Target, an RcnB family protein from Sphingomonas rhizophila: MSRVFRETRRDMTVRDRWNSDWRNDRRYDWRRYRDYNRSLFYLGSYYDPFGYGYNRFQIGWSLWPSYYGQNYWINDPWQYRLPPAYGPYRWVRYWDDALLVNVYTGEVVDVLYSFFW

Starting design, a minibinder of 94 residues: MAKYKITRLELEGLKYQAAHETKKALRNVASADSIEEAIKYAKMAESRLKLLKELEGVKGTISDSVFEMARKIMKESKHGSFDLLEKRLKKQNQ

Backbone model:
């Protein structure tokens, strides 16, 4: 019923977790924005840090640190109409996907498949 | 019997994951609500630590037994990077 009575031991983890509510915010309508700005989303060749092929990483999976080294960071998420990443999170490029990764644990907490060309 | 050539970067990835899983299991021991739960997490911590110790002895090749140990732990823990390593290593021995 009331949030005031929720367990105190849980509120720290719930408040710190990323969620996908940004997808309902018109500021981050990246799909429409991409349709009008196609060349911006063409990033060129991707070089896997291990020489591996593509794996469709899912929310809740962990990545090895080389996948979110600074060379793979999306430094300006707004350029692609993605929300800012705060705290432990960073948007990274993975092949044509955009992944939101916790850079202290490697956990994928959000993903946009086939975001780039 | 079988041995797999593993790159330095791949080995560092496995070591990182084994260490991370060990720390997570130990935190779960500390927060366990019962003795039975604590024993469960302690056994998990033990297996992850054993893998880490084996990986620290690796010199460019990984034995089948160490690789199988890694596979069991990494499949339990949803590590997609291990799936890609596994695919590469299986191609190596065809």
């Amino acid at each position: 019923m009331s949030r005031v009575f929720r367990e105190t031991r849980r509120d720290m983890t719930v408040r710190d977790r990323w969620n996908s509510d940004w997808r309902n915010d018109r500021r981050y309508d990246w799909r429409r924005y991409r349709d009008y700005n196609r060349s911006l989303f063409y990033l060129g060749s991707y070089y896997d840090p291990f020489g591996y092929g593509y794996n469709r990483f899912q929310i809740g999976w962990s990545l090895w640190p080389s996948y979110y080294g600074q060379n793979y960071w999306i430094n300006d998420p707004w350029q692609y109409r993605l929300p800012p990443a705060y705290g432990p999170y960073r948007w990274v490029r993975y092949w044509d996907d955009a992944l939101l990764v916790n850079v202290y644990t490697g956990e994928v907490v959000d993903v946009l498949y086939s975001f780039f060309w | 019997m079988a041995k797999y050539k593993i790159t330095r970067l791949e080995l560092e990835g496995l070591k990182y994951q084994a260490a991370h899983e060990t720390k997570k299991a130990l935190r779960n021991v500390a927060s366990a609500d019962s003795i039975e739960e604590a024993i469960k997490y302690a056994k998990m911590a033990e297996s992850r630590l054993k893998l880490l110790k084996e990986l620290e002895g690796v010199k460019g090749t990984i034995s089948d037994s160490v690789f199988e140990m890694a596979r069991k732990i990494m499949k339990e823990s949803k590590h997609g990077s291990f799936d890609l390593l596994e695919k590469r290593l299986k191609k190596q021995n065809q």

The site was an aromatic-rich patch made mostly of target loops. From helix 1 of the binder, L9 lay against target F50, E10 hydrogen-bonded to target Y52, L14 and Q17 met target W64, and Y16 and H20 reached target P65, Y104 and T105. Binder loop residues K78 and H79 ran beside target S62. From helix 4, G80, S81, L84, L85 and R88 together covered target Y52, N55, F57 and W64.

All structures and binding changes here were computed predictions, not measurements. Each step made replacements in the template, meaning the best binder design up to that point.

Step 1, L9E, weakened the modelled interaction. The glutamate in helix 1 still rested on target F50, as the leucine had. A charged carboxylate is probably a poorer partner for a phenyl ring than a hydrocarbon side chain is.

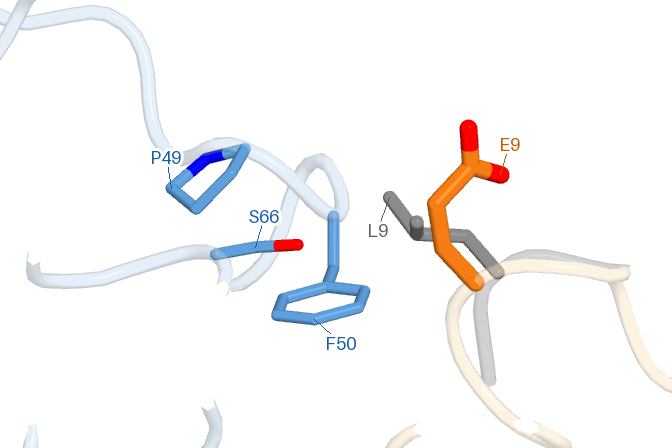
L9E near target P49, F50 and S66, with the old side chain gray, the new one orange and target residues blue. Dashes in these pictures mark polar contacts in a single prediction; the discussion ignores those that don't recur across predictions.

In step 2, E10I+L85A had a strongly negative predicted effect. E10 had hydrogen-bonded to target Y52 and L85 had leaned on target W64, but the variant could not be placed reliably. Isoleucine cannot make that bond and alanine covers less of a ring, so either loss may have mattered.

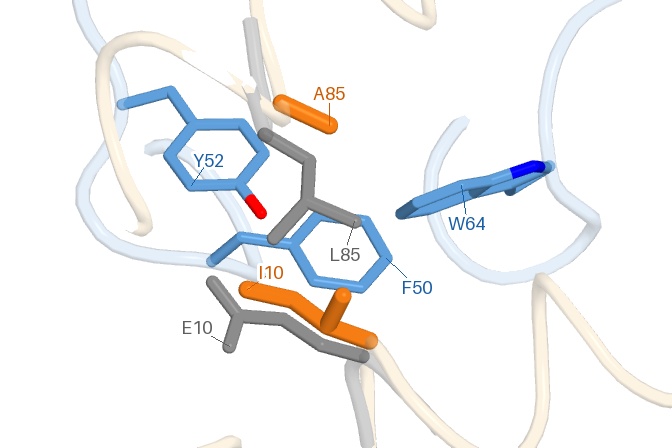
E10I+L85A overlaid on the template's pose, with target F50, Y52 and W64.

With S81D+L84R in step 3, the modelled interaction got weaker. In the template, S81 bonded to the backbone of target W64, and L84 sat among target Y52, N55 and F57. The new pose was uncertain, though two charges on this face of helix 4 may have been costly to bury.

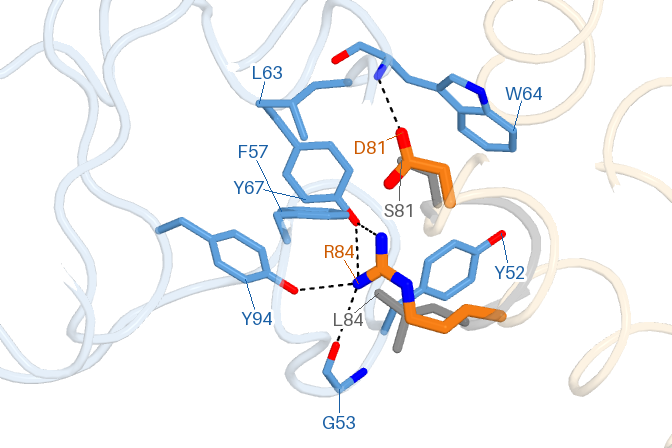
S81D+L84R among target residues including Y52, F57, W64 and Y67.

Step 4, Y16L+F82I+L84V, made the modelled interaction much weaker. Y16 had touched target P65 and bonded to the backbone of target Y104, whereas F82 only grazed target W64. Every replacement shrank a side chain, including the one facing target Y52, which suggests lost surface contact, but no dependable pose confirmed it.

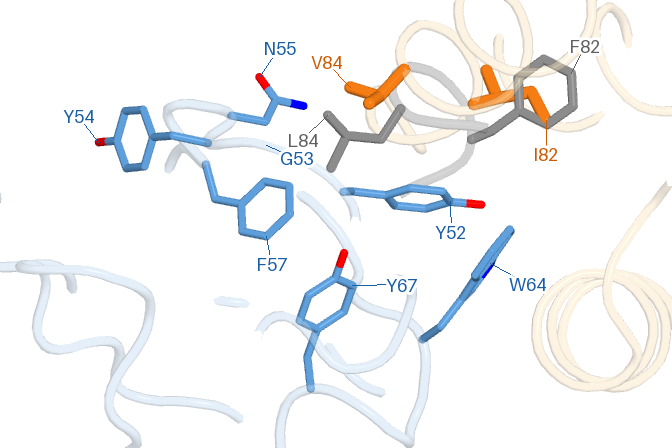
F82I and L84V superimposed on the template's pose, near target Y52, N55, F57 and W64.

The predicted effect of step 5, L9F+H79Y+S81A, was negative. Larger rings replaced the side chains beside target F50 and S62, and alanine removed the hydroxyl next to the backbone of target W64. The binder's placement became doubtful, and the replacements could not be judged separately.

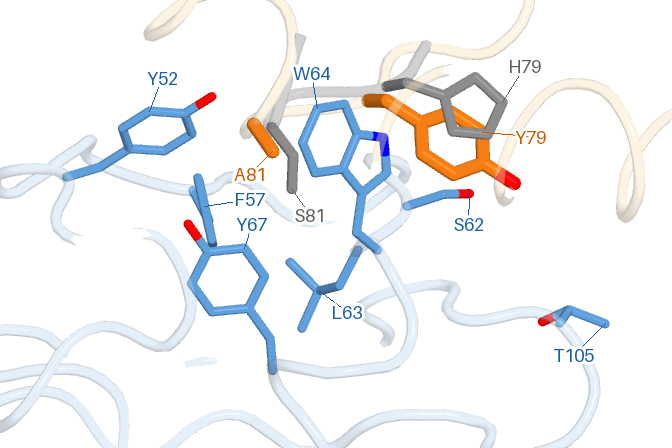
H79Y and S81A with target S62, L63, W64 and their neighbours.

Step 6 tried S81D alone, and the modelled interaction weakened. Aspartate kept serine's bond to the backbone of target W64, bonded further to that residue and reached target L63 and Y67. These contacts did not explain the decline; stripping water from the carboxylate may have cost more than they returned.

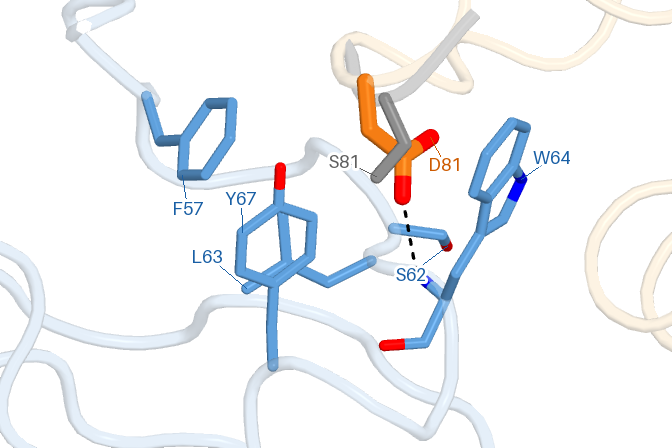
S81D beside target L63, W64 and Y67.

For L9Y+S81K, step 7, the predicted effect was large and negative. Leucine on target F50 gave way to a bulkier, more polar ring, and serine on target W64 to a long cation. No trustworthy pose emerged, so a penalty for charge at binder position 81 was only one possible cause.

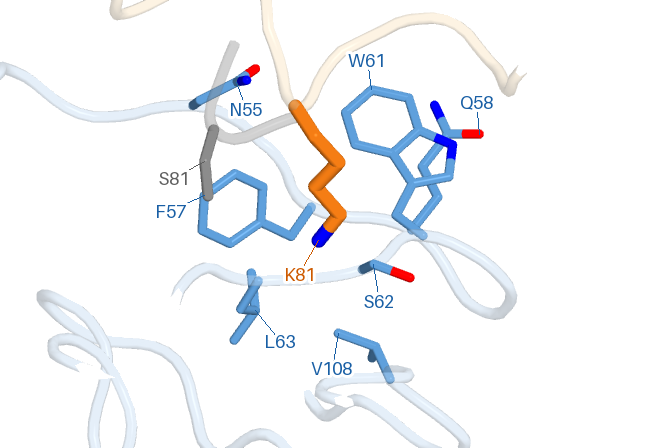
S81K overlaid on the template's pose, near target F57, W61, S62 and L63.

Step 8, S81L, left the modelled interaction about the same. Leucine gave up the bond to the backbone of target W64 but nestled among target Y52, F57, L63, W64 and Y67, while binder K78 lost its backbone bond to target S62. The added nonpolar contact seemingly offset the lost hydrogen bonds.

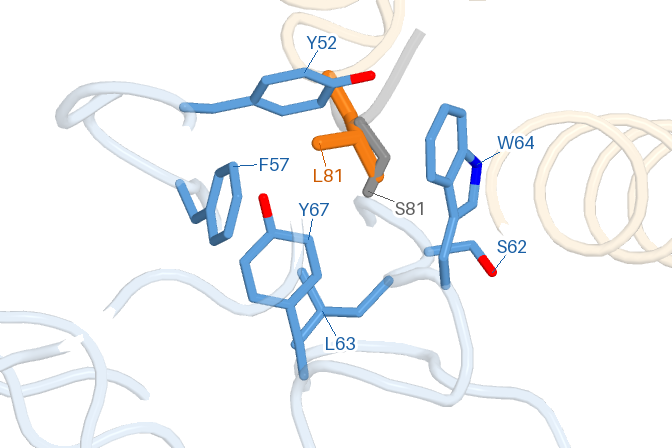
S81L surrounded by target Y52, F57, L63, W64 and Y67.

In step 9, H20Y+L84Y had a neutral predicted effect. Y20 stayed on target T105, while Y84 kept target Y52 and traded target N55 and F57 for G53 and Y54, bonding to the latter's backbone. The binder shifted: H79 gained contacts with target S62 and W64, but Q17 left target W64, and K78 and S81 lost their bonds to the target backbone. Gains and losses apparently cancelled.

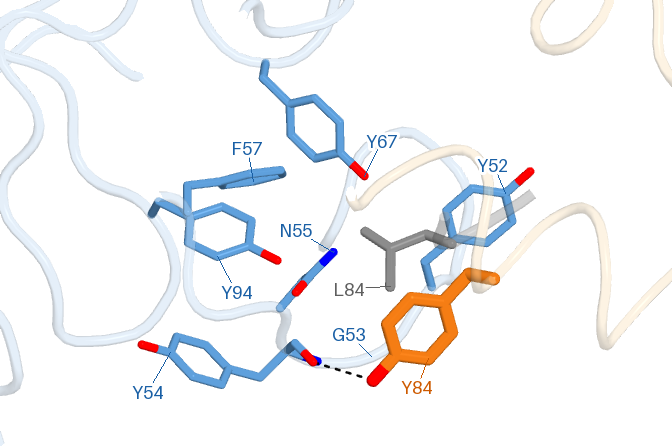
L84Y next to target Y52, G53 and Y54.

Q17V+S81Q, step 10, made no clear difference to the modelled interaction. V17 still touched target W64. Q81 spread over target F57, L63, W64 and Y67 and bonded to the backbone of target S62 instead of W64. Binder K78 and H79 gained contacts nearby, while Y16 lost its bond to target Y104. Again there seemed to be room for a larger uncharged residue at position 81.

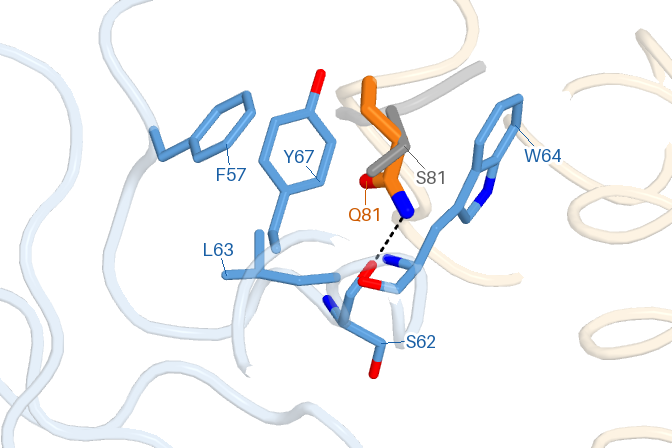
S81Q with target F57, S62, L63, W64 and Y67.

Step 11 combined Q17M+S81T+L84H, and the predicted effect was negative. The original residues had held target W64 from both helices and covered target Y52, N55 and F57. The variant's pose was too uncertain to show which contact suffered. The starting design was still the template.

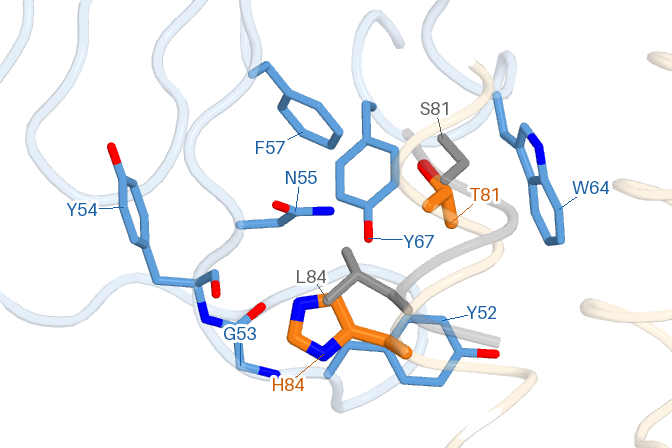
S81T and L84H near target Y52, N55, F57 and W64.

Step 12, G13E+H20F, strengthened the modelled interaction, and the variant became the template. In helix 1, G13 had hardly reached target W64, whereas E13 lay against target F50 and W64 and hydrogen-bonded to target S66. F20 met target T105 as histidine had. Binder K78 picked up target W61, while L14, Y16 and L84 lost contact with target W64, Y104 and F57, respectively. Filling the space over the glycine is a plausible reason for the gain, but neither replacement was tried alone.

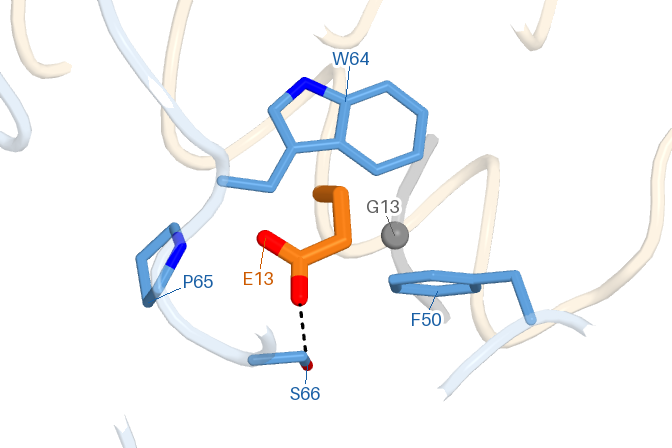
G13E with target F50, W64, P65 and S66.

The predicted effect of S31E in step 13 was neutral. This helix 1 serine had no lasting target contact, and the glutamate formed a salt bridge with target R9. Ion pairs open to water often contribute little, which may apply here. The replacement was not kept.

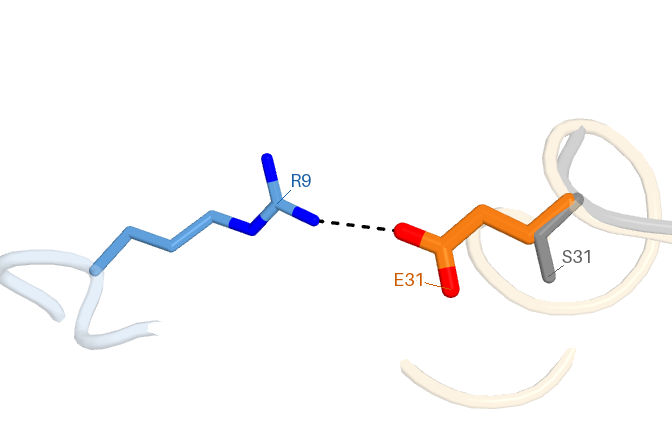
S31E and target R9, with the old binder superimposed on the new pose.

After step 14, V29A, the modelled interaction was essentially unchanged, and the template stood. Neither side chain at this helix 1 position made steady contact with the target.

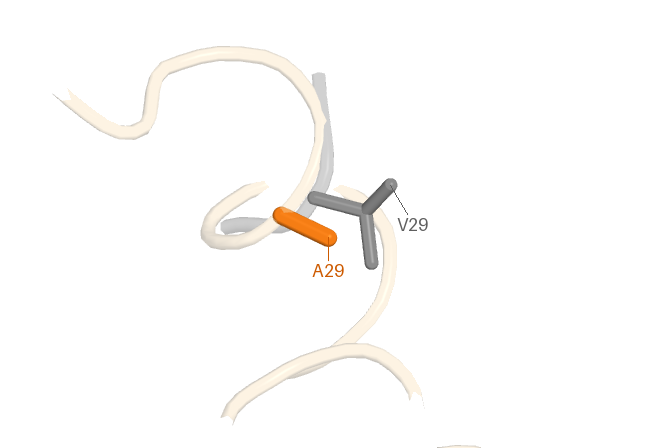
V29A with the old binder overlaid on the new pose and no target residue close enough to draw.

Step 15, E10L, left the modelled interaction far weaker. E10 had both rested on target Y52 and hydrogen-bonded to it, and with leucine the binder found no reliable placement. This isolated a position changed in step 2 and suggested that hydrophobic bulk could not substitute for the polar contact.

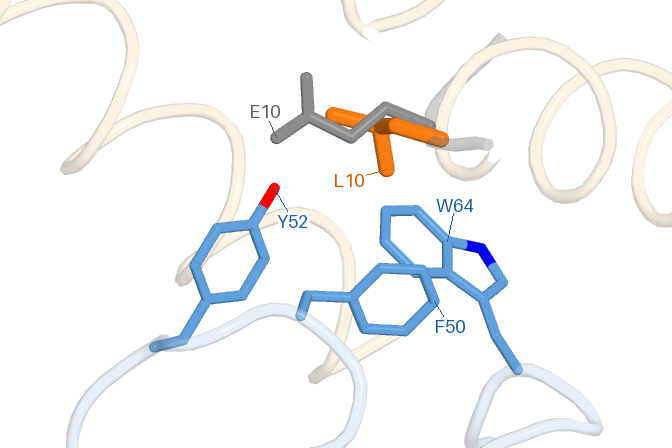
E10L near target F50, Y52 and W64.

With H79N in step 16, the modelled interaction got much stronger, and the replacement joined the template. The loop histidine had simply leaned on target S62. Asparagine instead hydrogen-bonded to target W64, and binder S81 gained contact with target L63. The compact amide probably suited this spot by supplying a well-placed bond without a charge.

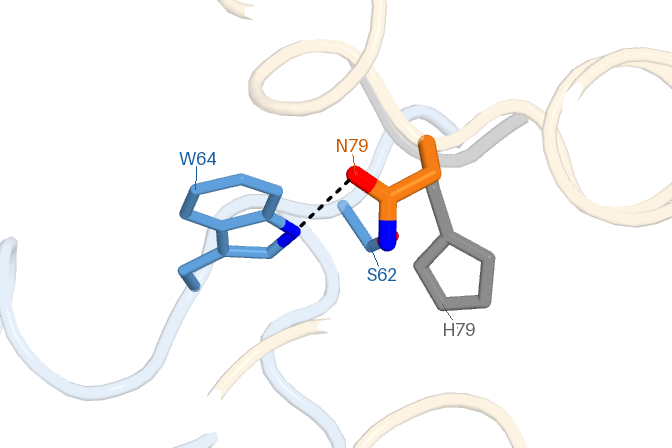
H79N beside target S62 and W64.

Step 17, L9E+E13Q+A32Y, had a strongly negative predicted effect. In this template L9 only brushed target F50, E13 lay on target F50 and W64, and loop residue A32 had no steady partner. The variant had no dependable pose. L9E had been unfavorable alone, but its share here was unknown.

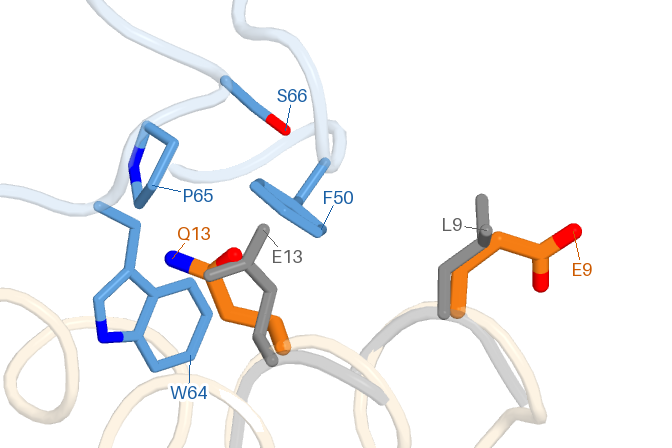
L9E and E13Q laid over the template's pose, with target F50, W64, P65 and S66.

In step 18, D83L+L84I weakened the modelled interaction. L83 settled against target W61, which aspartate had only skimmed, and I84 added target F57 to its existing partners. Binder S81 gained a backbone bond to target S62, but G80 lost its bond to target N55. That loss at the start of helix 4 may have outweighed the extra packing.

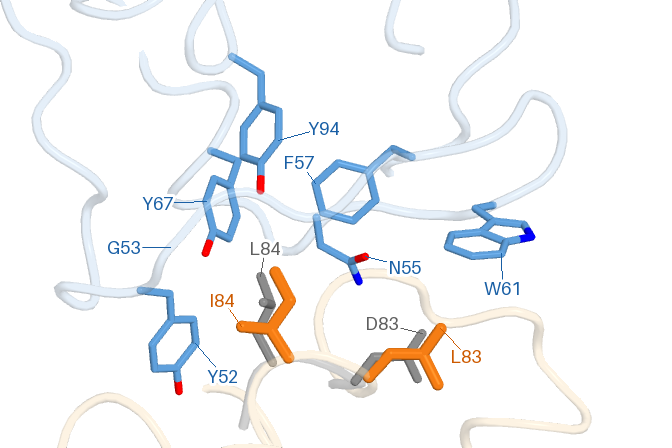
D83L+L84I near target Y52, N55, F57 and W61.

The predicted effect of A2K+V66I+M74F in step 19 was positive, and the variant became the template. Binder position 2 lay in a loop and positions 66 and 74 in helix 3, none steadily touching the target before or after. Binder L85 gained contact with target Y52. Any benefit was presumably indirect, perhaps through the binder's own packing, and could not be assigned to one replacement.

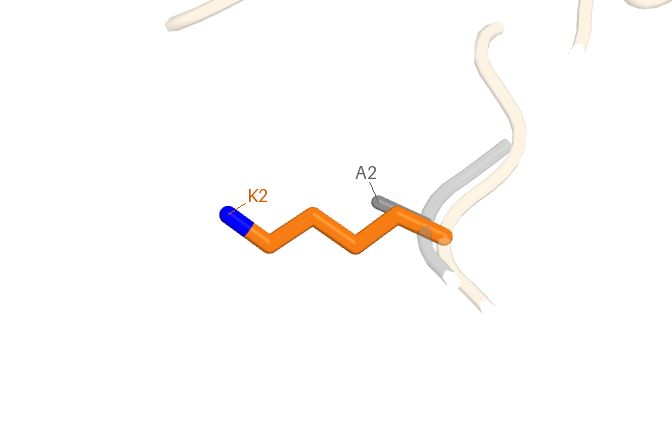
A2K, with no target residue near enough to be shown.

The best design overall carried A2K+G13E+H20F+V66I+M74F+H79N, and its modelled interaction was far stronger than the starting design's, with a confidently predicted interface. Its sequence was: MKKYKITRLELEELKYQAAFETKKALRNVASADSIEEAIKYAKMAESRLKLLKELEGVKGTISDSIFEMARKIFKESKNGSFDLLEKRLKKQNQ

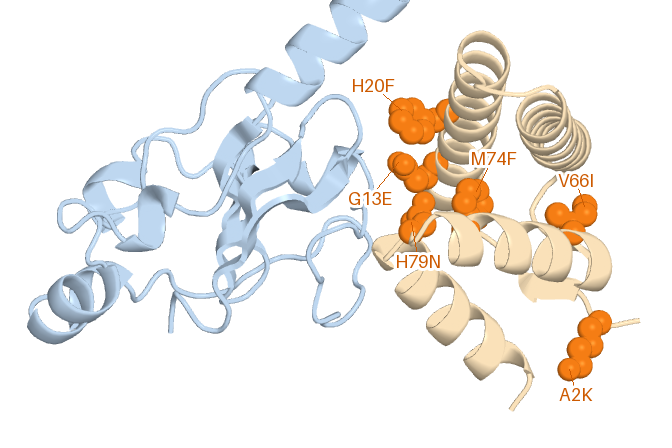
The final complex, with the target pale blue, the binder pale orange and side chains that differ from the start as orange spheres.

The predictions favored a binder that covered target F50, Y52 and W64 with helices 1 and 4 and placed hydrogen bonds among those rings. The clearest preferences were glutamate at binder position 10, bonding to target Y52, and asparagine at 79, bonding to target W64. Leucine suited position 9 better than glutamate. E13, against target F50 and W64, and F20, against target T105, were favored as a pair, and K2, I66 and F74 as a group away from the interface. On helix 4, the best design kept G80 bonded to target N55, with L84, L85 and R88 around target Y52. Position 81 accepted serine, leucine or, alongside Q17V, glutamine.

The predictions argued against a hydrophobic residue at 10 and charge at 9 or 81, and no variant that replaced L84 improved on its template. Added contacts alone, whether an outlying salt bridge or more packing at the price of a hydrogen bond, did not reliably strengthen the modelled interaction.